Scientist: The target is a DUF2771 family protein from Actinomadura, possibly just one domain of it: MRIRALLLAALMLTAAACTGTPRPEQADGATGRPTAAPPGDLANPRIMNCANRNASFPEEGDGPVKTGPGDLVVEPLIISGLRTWADADPIGHGRDGRYKVGVVLRAGKTATLSIPAEYHAAAGLLYSEAAQGARTPAEADHAITFTACPDHDTPFPGYLFVPRHQHVPLVVRPEGGPATREMISFFAGR

The starting minibinder is: MDKKRIEFLKEAYKKKIPSEYKAPLSEEEKKLLDEGNSSVIIQLLVQLFDSKEEFEKEFKKWLKQ

Structure prediction before any mutation:
Amino acid sequence: MRIRALLLAALMLTAAACTGTPRPEQADGATGRPTAAPPGDLANPRIMNCANRNASFPEEGDGPVKTGPGDLVVEPLIISGLRTWADADPIGHGRDGRYKVGVVLRAGKTATLSIPAEYHAAAGLLYSEAAQGARTPAEADHAITFTACPDHDTPFPGYLFVPRHQHVPLVVRPEGGPATREMISFFAGR
Amino acid sequence: MDKKRIEFLKEAYKKKIPSEYKAPLSEEEKKLLDEGNSSVIIQLLVQLFDSKEEFEKEFKKWLKQ
């Protein structure tokens, strides 16, 4: 829906009593209000798709995404620049263990990204709106099924949440295909 | 992405995010960015902007400087 109401949104508003507008200071974690759905897991993955992604996010050009040396690549899923973050000098990098990286999925494809159960206290995925309030990795998503838009390689902005320097396994399972396990080192050599 | 937008992206990456909150690009990644590599561009877009409108508005402002 186009956002005429959001045109007035420059303002902050509220009608918190009225509810329709986002409250200017949205309800936040400081109020203690539960704001997140249960974490996604393999039994009940978080769903990220063309319709619920940040559709206004800037997308690079036309044609297929070309990968680079800083990427984690398990086709059809690409995590752009993950190795750049994971191998960087930890001093002055990351935002409280939250590393902003995009997941890119090839046009029309579906894949599940997950973190094995033994690592759920150590690493989480912050790609859904519901997960953004997670205070620890245990509260974040641990499995997300991504589905790209049908007509273009689709980026999903978000964060890996890994508060401590350690190795973390990521598992990528394309729809209809085998899972691939990739070990990512978050500052382990530093 | 055209060369002017790449130049803007490089400058924005330098100035818009405090150094302690961003991963430094390797020399290879800097070269790939100059060549318009899609993944390095996506990496920077994800870190710098929340919308296409924001990106284009700031780019047009930058062009006028």

Colleague: Every structure and outcome here is a computed prediction, with nothing measured in a lab.

Scientist: With aspartate in place of the binder's Ser19 and lysine in place of Phe59, is predicted binding stronger or weaker?

Colleague: Stronger, and this becomes the working design. Ser19 only grazes target Gly92, and neither new residue keeps steady contact. Binder Phe49 gains a backbone hydrogen bond to target Lys100, while binder Glu20 loses one to Gly92. Any benefit seems indirect, and neither swap can be credited alone.

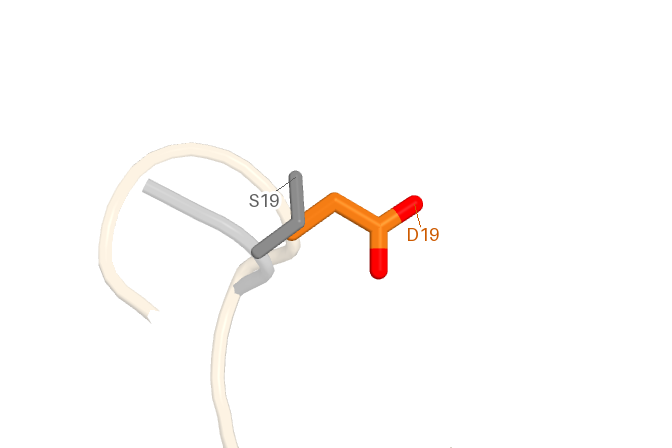
Aspartate replaces Ser19, with the old binder overlaid on the new pose and no target residue near enough to draw; close-ups show old side chains gray, new ones orange and target residues blue. Only one of the repeated predictions is pictured each time, with dashes for its possible hydrogen bonds; the discussion ignores those that don't recur across predictions.

Scientist: Do valine in place of Leu45 and asparagine in place of Ser51 do anything to predicted binding?

Colleague: Yes, they weaken it greatly. Leu45 lies against target Phe57 and Pro58, while the shorter valine reaches only Phe57. Asn51 also loosens the contact serine makes with target Ser56. Poorer coverage of this loop may be the cost.

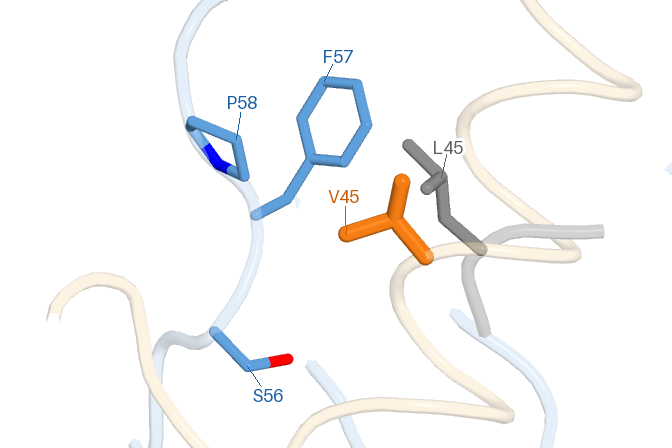
Valine replaces Leu45 near target Ser56, Phe57 and Pro58.

Scientist: Do isoleucines in place of Leu25 and Val46 strengthen the modelled hold on the target?

Colleague: No, it gets weaker. Val46 nestles among target Phe57, Lys100, Val101 and Gly102. Isoleucine keeps the backbone hydrogen bond to Lys100 but loses Val101, so the larger side chain may fit less well. Ile25 also gives up leucine's faint contact with target Thr84.

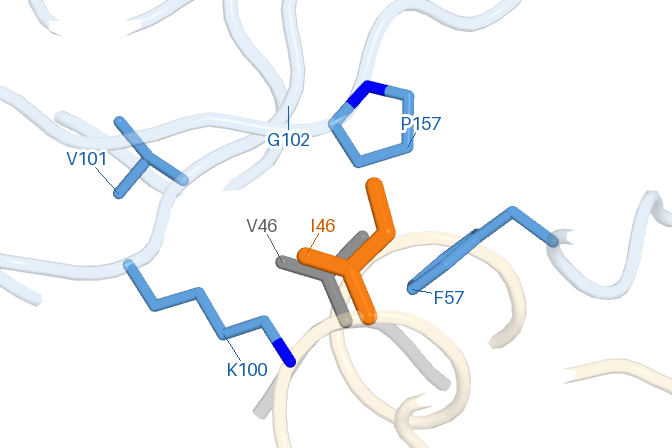
Isoleucine replaces Val46 among target Phe57, Lys100, Val101 and Gly102.

Scientist: With methionine in place of Ala23 and leucine in place of Glu29, would you expect a stronger or weaker binder?

Colleague: Much weaker, in the prediction. Met23 meets target Thr84 and Trp85 just as alanine does. Glu29, though, hydrogen-bonds to Thr84, which leucine's hydrocarbon side chain cannot do, and Leu29 loses contact. That makes it the likelier culprit.

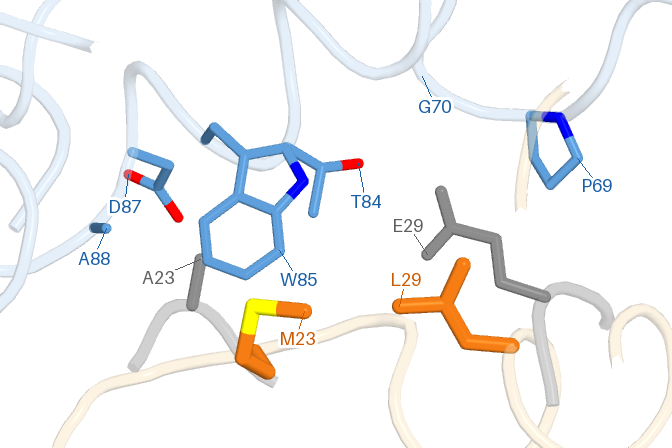
Methionine replaces Ala23 and leucine replaces Glu29 near target Pro69, Thr84 and Trp85.

Scientist: Do lysine in place of Glu29 and glutamine in place of Asn37 affect predicted binding at all?

Colleague: Yes, it falls sharply, and the binder cannot be placed reliably, so the new contacts are unknown. Glu29 in the working design hydrogen-bonds to target Thr84, and Asn37 to the backbone of target Thr67. Reversing one's charge and lengthening the other could disrupt both bonds.

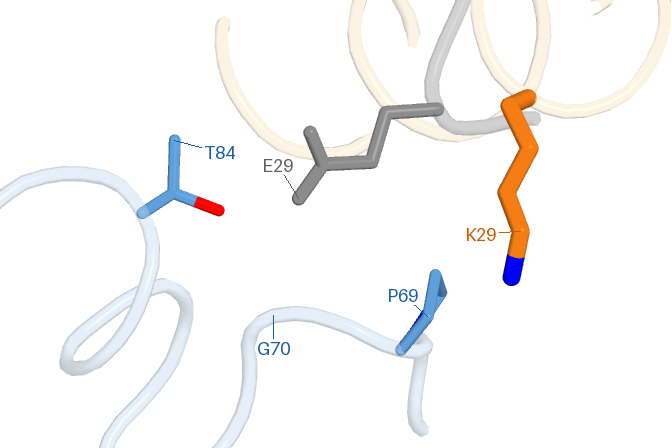
Lysine replaces Glu29 near target Pro69, Gly70 and Thr84, with the variant overlaid on the earlier pose.

Scientist: Do glycine in place of Lys22, isoleucine in place of Val40 and phenylalanine in place of Leu48 tighten the predicted grip?

Colleague: No, it loosens. Position 22 trades a glancing contact with target Trp85 for one with Gly92, and the other two make no lasting contact. Binder Tyr21 slips off target Arg95, and binder Glu29 sits less snugly against Thr84. Glycine may make the binder's loop too flexible.

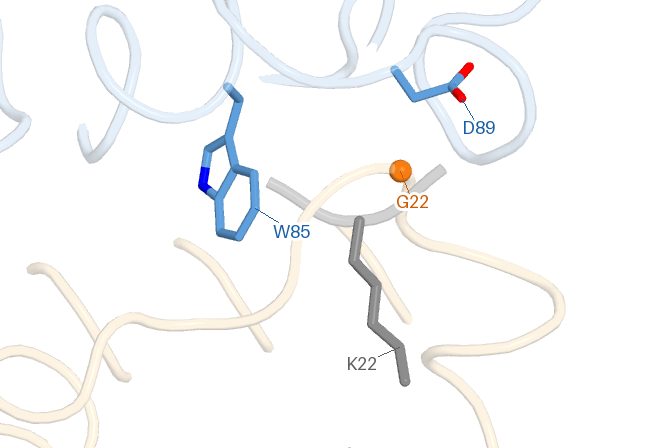
Glycine replaces Lys22 near target Trp85 and Asp89.

Scientist: Take valine in place of Ile17, lysine in place of Glu20 and alanine in place of Tyr21. Is predicted binding stronger or weaker?

Colleague: Weaker. Tyr21 rests against target Arg95 and hydrogen-bonds to it, whereas alanine, lacking the ring and hydroxyl, touches target His93 instead. Lys20 loses a backbone hydrogen bond to His93, and position 17 stays clear of the target. Losing tyrosine is a plausible cause, though it isn't isolated.

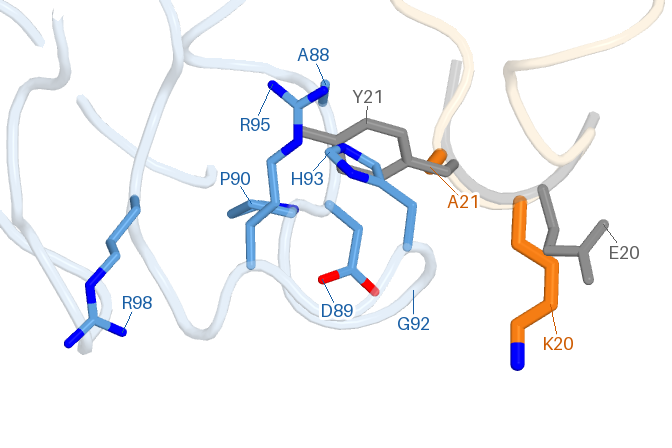
Alanine replaces Tyr21 and lysine replaces Glu20 near target Asp89, His93 and Arg95.

Scientist: Do lysine in place of Glu20, arginine in place of Gln43 and lysine in place of Gln47 change predicted binding?

Colleague: Yes, they weaken it severely, despite new contacts. Gln43 lies against target Ser80 and Gly81, while arginine bonds to Ser80 and forms a salt bridge with target Asp71. Lys47 meets target Val101, and Lys20's backbone bonds to Gly94 instead of His93. But the binder shifts, pulling its Ala23 and Glu29 from target Thr84 and its Glu28 from Pro69. Those losses apparently outweigh the gains.

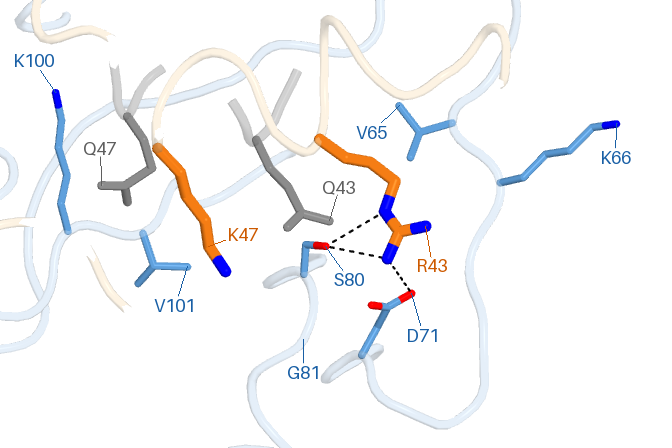
Arginine replaces Gln43 and lysine replaces Gln47 near target Asp71, Ser80 and Val101, with the old binder overlaid on the new pose.

Scientist: Do tyrosine in place of Ile42, glutamine in place of Asp50 and histidine in place of Lys52 strengthen the computed hold?

Colleague: No, it gets far weaker. Ile42 fits against target Glu60, Val65 and Val104, while the bulkier tyrosine keeps only Val104 of these and reaches Gly102 and Pro155. Neutral Gln50 cannot preserve aspartate's salt bridge to target Lys100. His52 retains lysine's contacts with target Ser56 and Pro58, so the other swaps look more suspect.

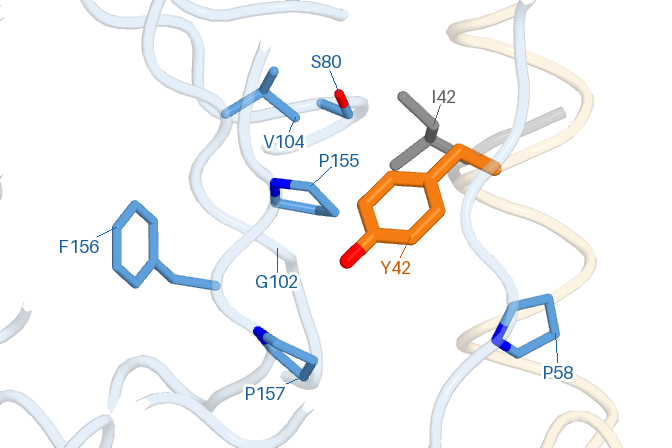
Tyrosine replaces Ile42 near target Gly102, Val104 and Pro155.

Scientist: With leucine in place of Lys30 and lysine in place of Gln47, is the predicted result a stronger or weaker binder?

Colleague: Far weaker. Position 30 stays off the target. Gln47 only brushes target Trp85 and Lys100, while lysine hydrogen-bonds to Gly92 and His93. Yet binder Ala23 and Glu28 lose their target contacts, echoing the earlier Lys47 variant. A long, positive side chain here may unsettle the surrounding fit.

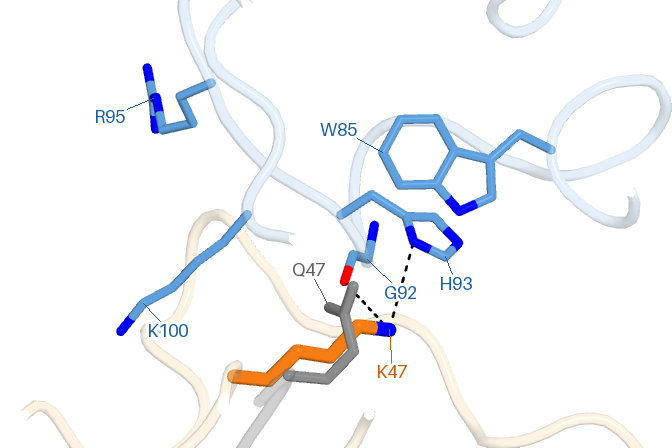
Lysine replaces Gln47 near target Trp85, Gly92, His93 and Lys100.

Scientist: Do arginine in place of Lys16, valine in place of Leu44 and alanine in place of Glu54 do anything to modelled binding?

Colleague: Yes, they weaken it greatly. None of these positions touches the target consistently, before or after. Binder Leu45 loses target Pro58, while binder Met1, Glu20 and Pro24 gain contacts. The contacts don't explain so large a drop.

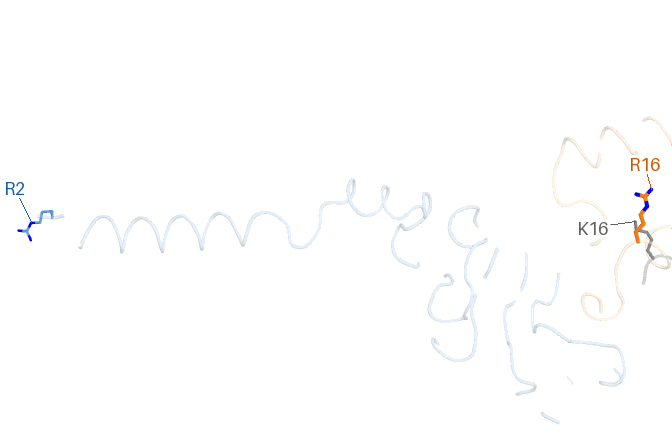
Arginine replaces Lys16 near target Arg2.

Scientist: Do tyrosine in place of Glu11, lysine in place of Glu20 and phenylalanine in place of Leu48 strengthen predicted binding?

Colleague: Yes, and all three carry forward into the working design. Tyr11 and Lys20 have no steady target partner, and Phe48 just grazes target Trp85. The binder's loop rearranges its contacts: Tyr21 moves from target Arg95 to Ile91, Lys22 forms a salt bridge with Asp87, and Pro24 meets Trp85 as Ala23 lets go. That may explain the gain. Lys20 and Phe48 also appear in weaker variants, but that doesn't prove Tyr11 responsible.

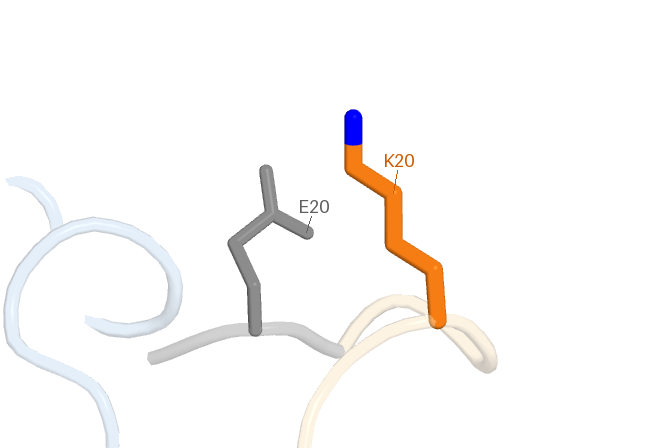
Lysine replaces Glu20, with the old binder overlaid on the new pose and no target residue near enough to draw.

Scientist: With glutamates in place of Met1 and Leu25, does predicted binding become stronger or weaker?

Colleague: Much weaker. Position 1 has no steady contact either way, and Glu25 loses leucine's light touch on target Thr84 and Trp85. The newly gained contacts of binder Tyr21, Lys22 and Pro24 disappear. Since the Ile25 variant also disturbs this loop, leucine may help position it.

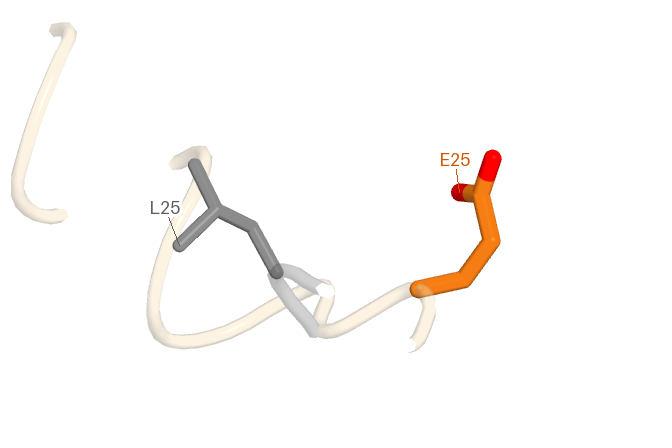
Glutamate replaces Leu25, with the old binder overlaid on the new pose and no target residue near enough to draw.

Scientist: Do valine in place of Leu45 and serine in place of Asp50 alter computed binding?

Colleague: Yes, they weaken it. This time valine touches both target Phe57 and Pro58, where leucine meets only Pro58, so lost coverage cannot be the general explanation at 45. The clearer loss is the salt bridge to target Lys100, which uncharged serine cannot make.

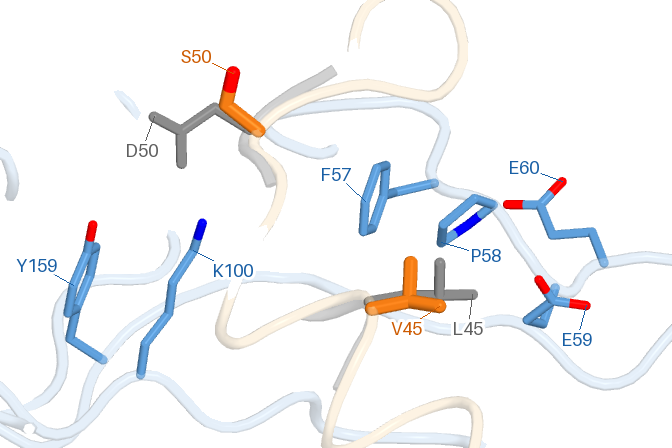
Valine replaces Leu45 and serine replaces Asp50 near target Phe57, Pro58 and Lys100.

Scientist: Do alanine in place of Leu45 and glutamate in place of Asp50 strengthen the predicted hold?

Colleague: No, it gets far weaker. Glutamate keeps the salt bridge to target Lys100, and alanine touches Phe57 and Pro58. But the binder shifts, its Ile17 leaving target Trp85 and its Tyr21 leaving Asp89 and Ile91. Side-chain length at either position may govern how the binder sits.

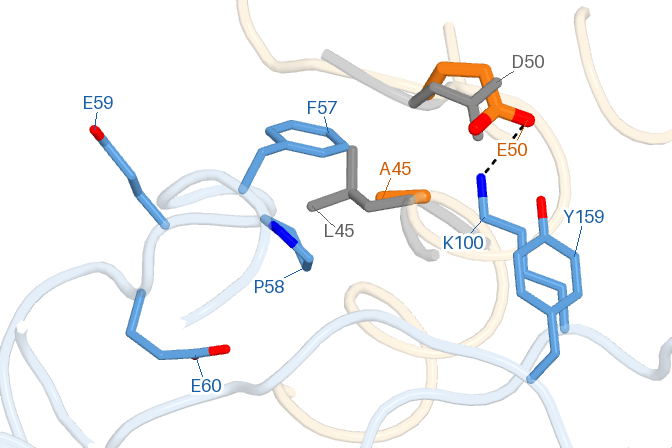
Glutamate replaces Asp50 and alanine replaces Leu45 near target Phe57, Pro58 and Lys100.

Scientist: Which design is best overall?

Colleague: The one carrying Tyr11, Asp19, Lys20, Phe48 and Lys59, whose interface is confidently modelled and whose predicted binding is far better than the start's: MDKKRIEFLKYAYKKKIPDKYKAPLSEEEKKLLDEGNSSVIIQLLVQFFDSKEEFEKEKKKWLKQ

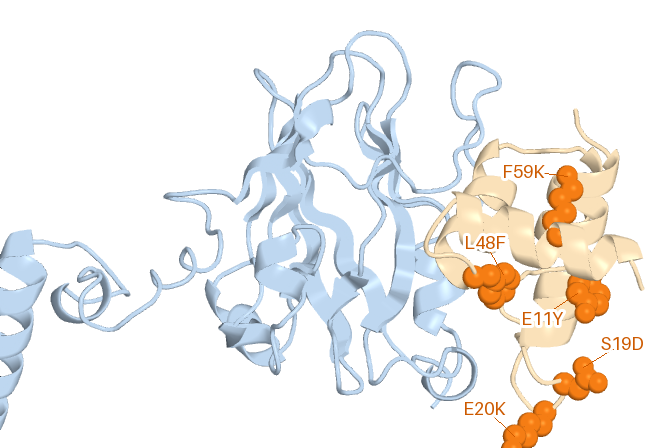
The final complex shows the target pale blue, the binder pale orange and the changed side chains as orange spheres.

Scientist: So what does this target want from a binder?

Colleague: The predictions favor a closely fitted hydrophobic face on the binder's third helix: Ile42 against target Val65 and Val104, Leu45 against Pro58, and compact Val46 among Phe57 and Lys100 through Gly102. Polar anchors surround it, with binder Asp50 pairing with target Lys100, Glu29 bonding to Thr84, and residues 37 to 39 bonding along Lys66 and Thr67.

They also favor covering target Trp85, as binder Tyr13, Ile17, Pro24, Leu44 and Gln47 do, with aromatic Tyr21 against target Ile91 and positive Lys22 beside Asp87.

They disfavor variants that enlarge binder positions 42 or 46, shrink 45, replace Leu25, Glu29 or Asp50, or put long positive side chains at 43 or 47. Because the swaps come in groups, each preference is an inference. The predicted gains come from positions with little direct target contact, while the core side chains stay unchanged.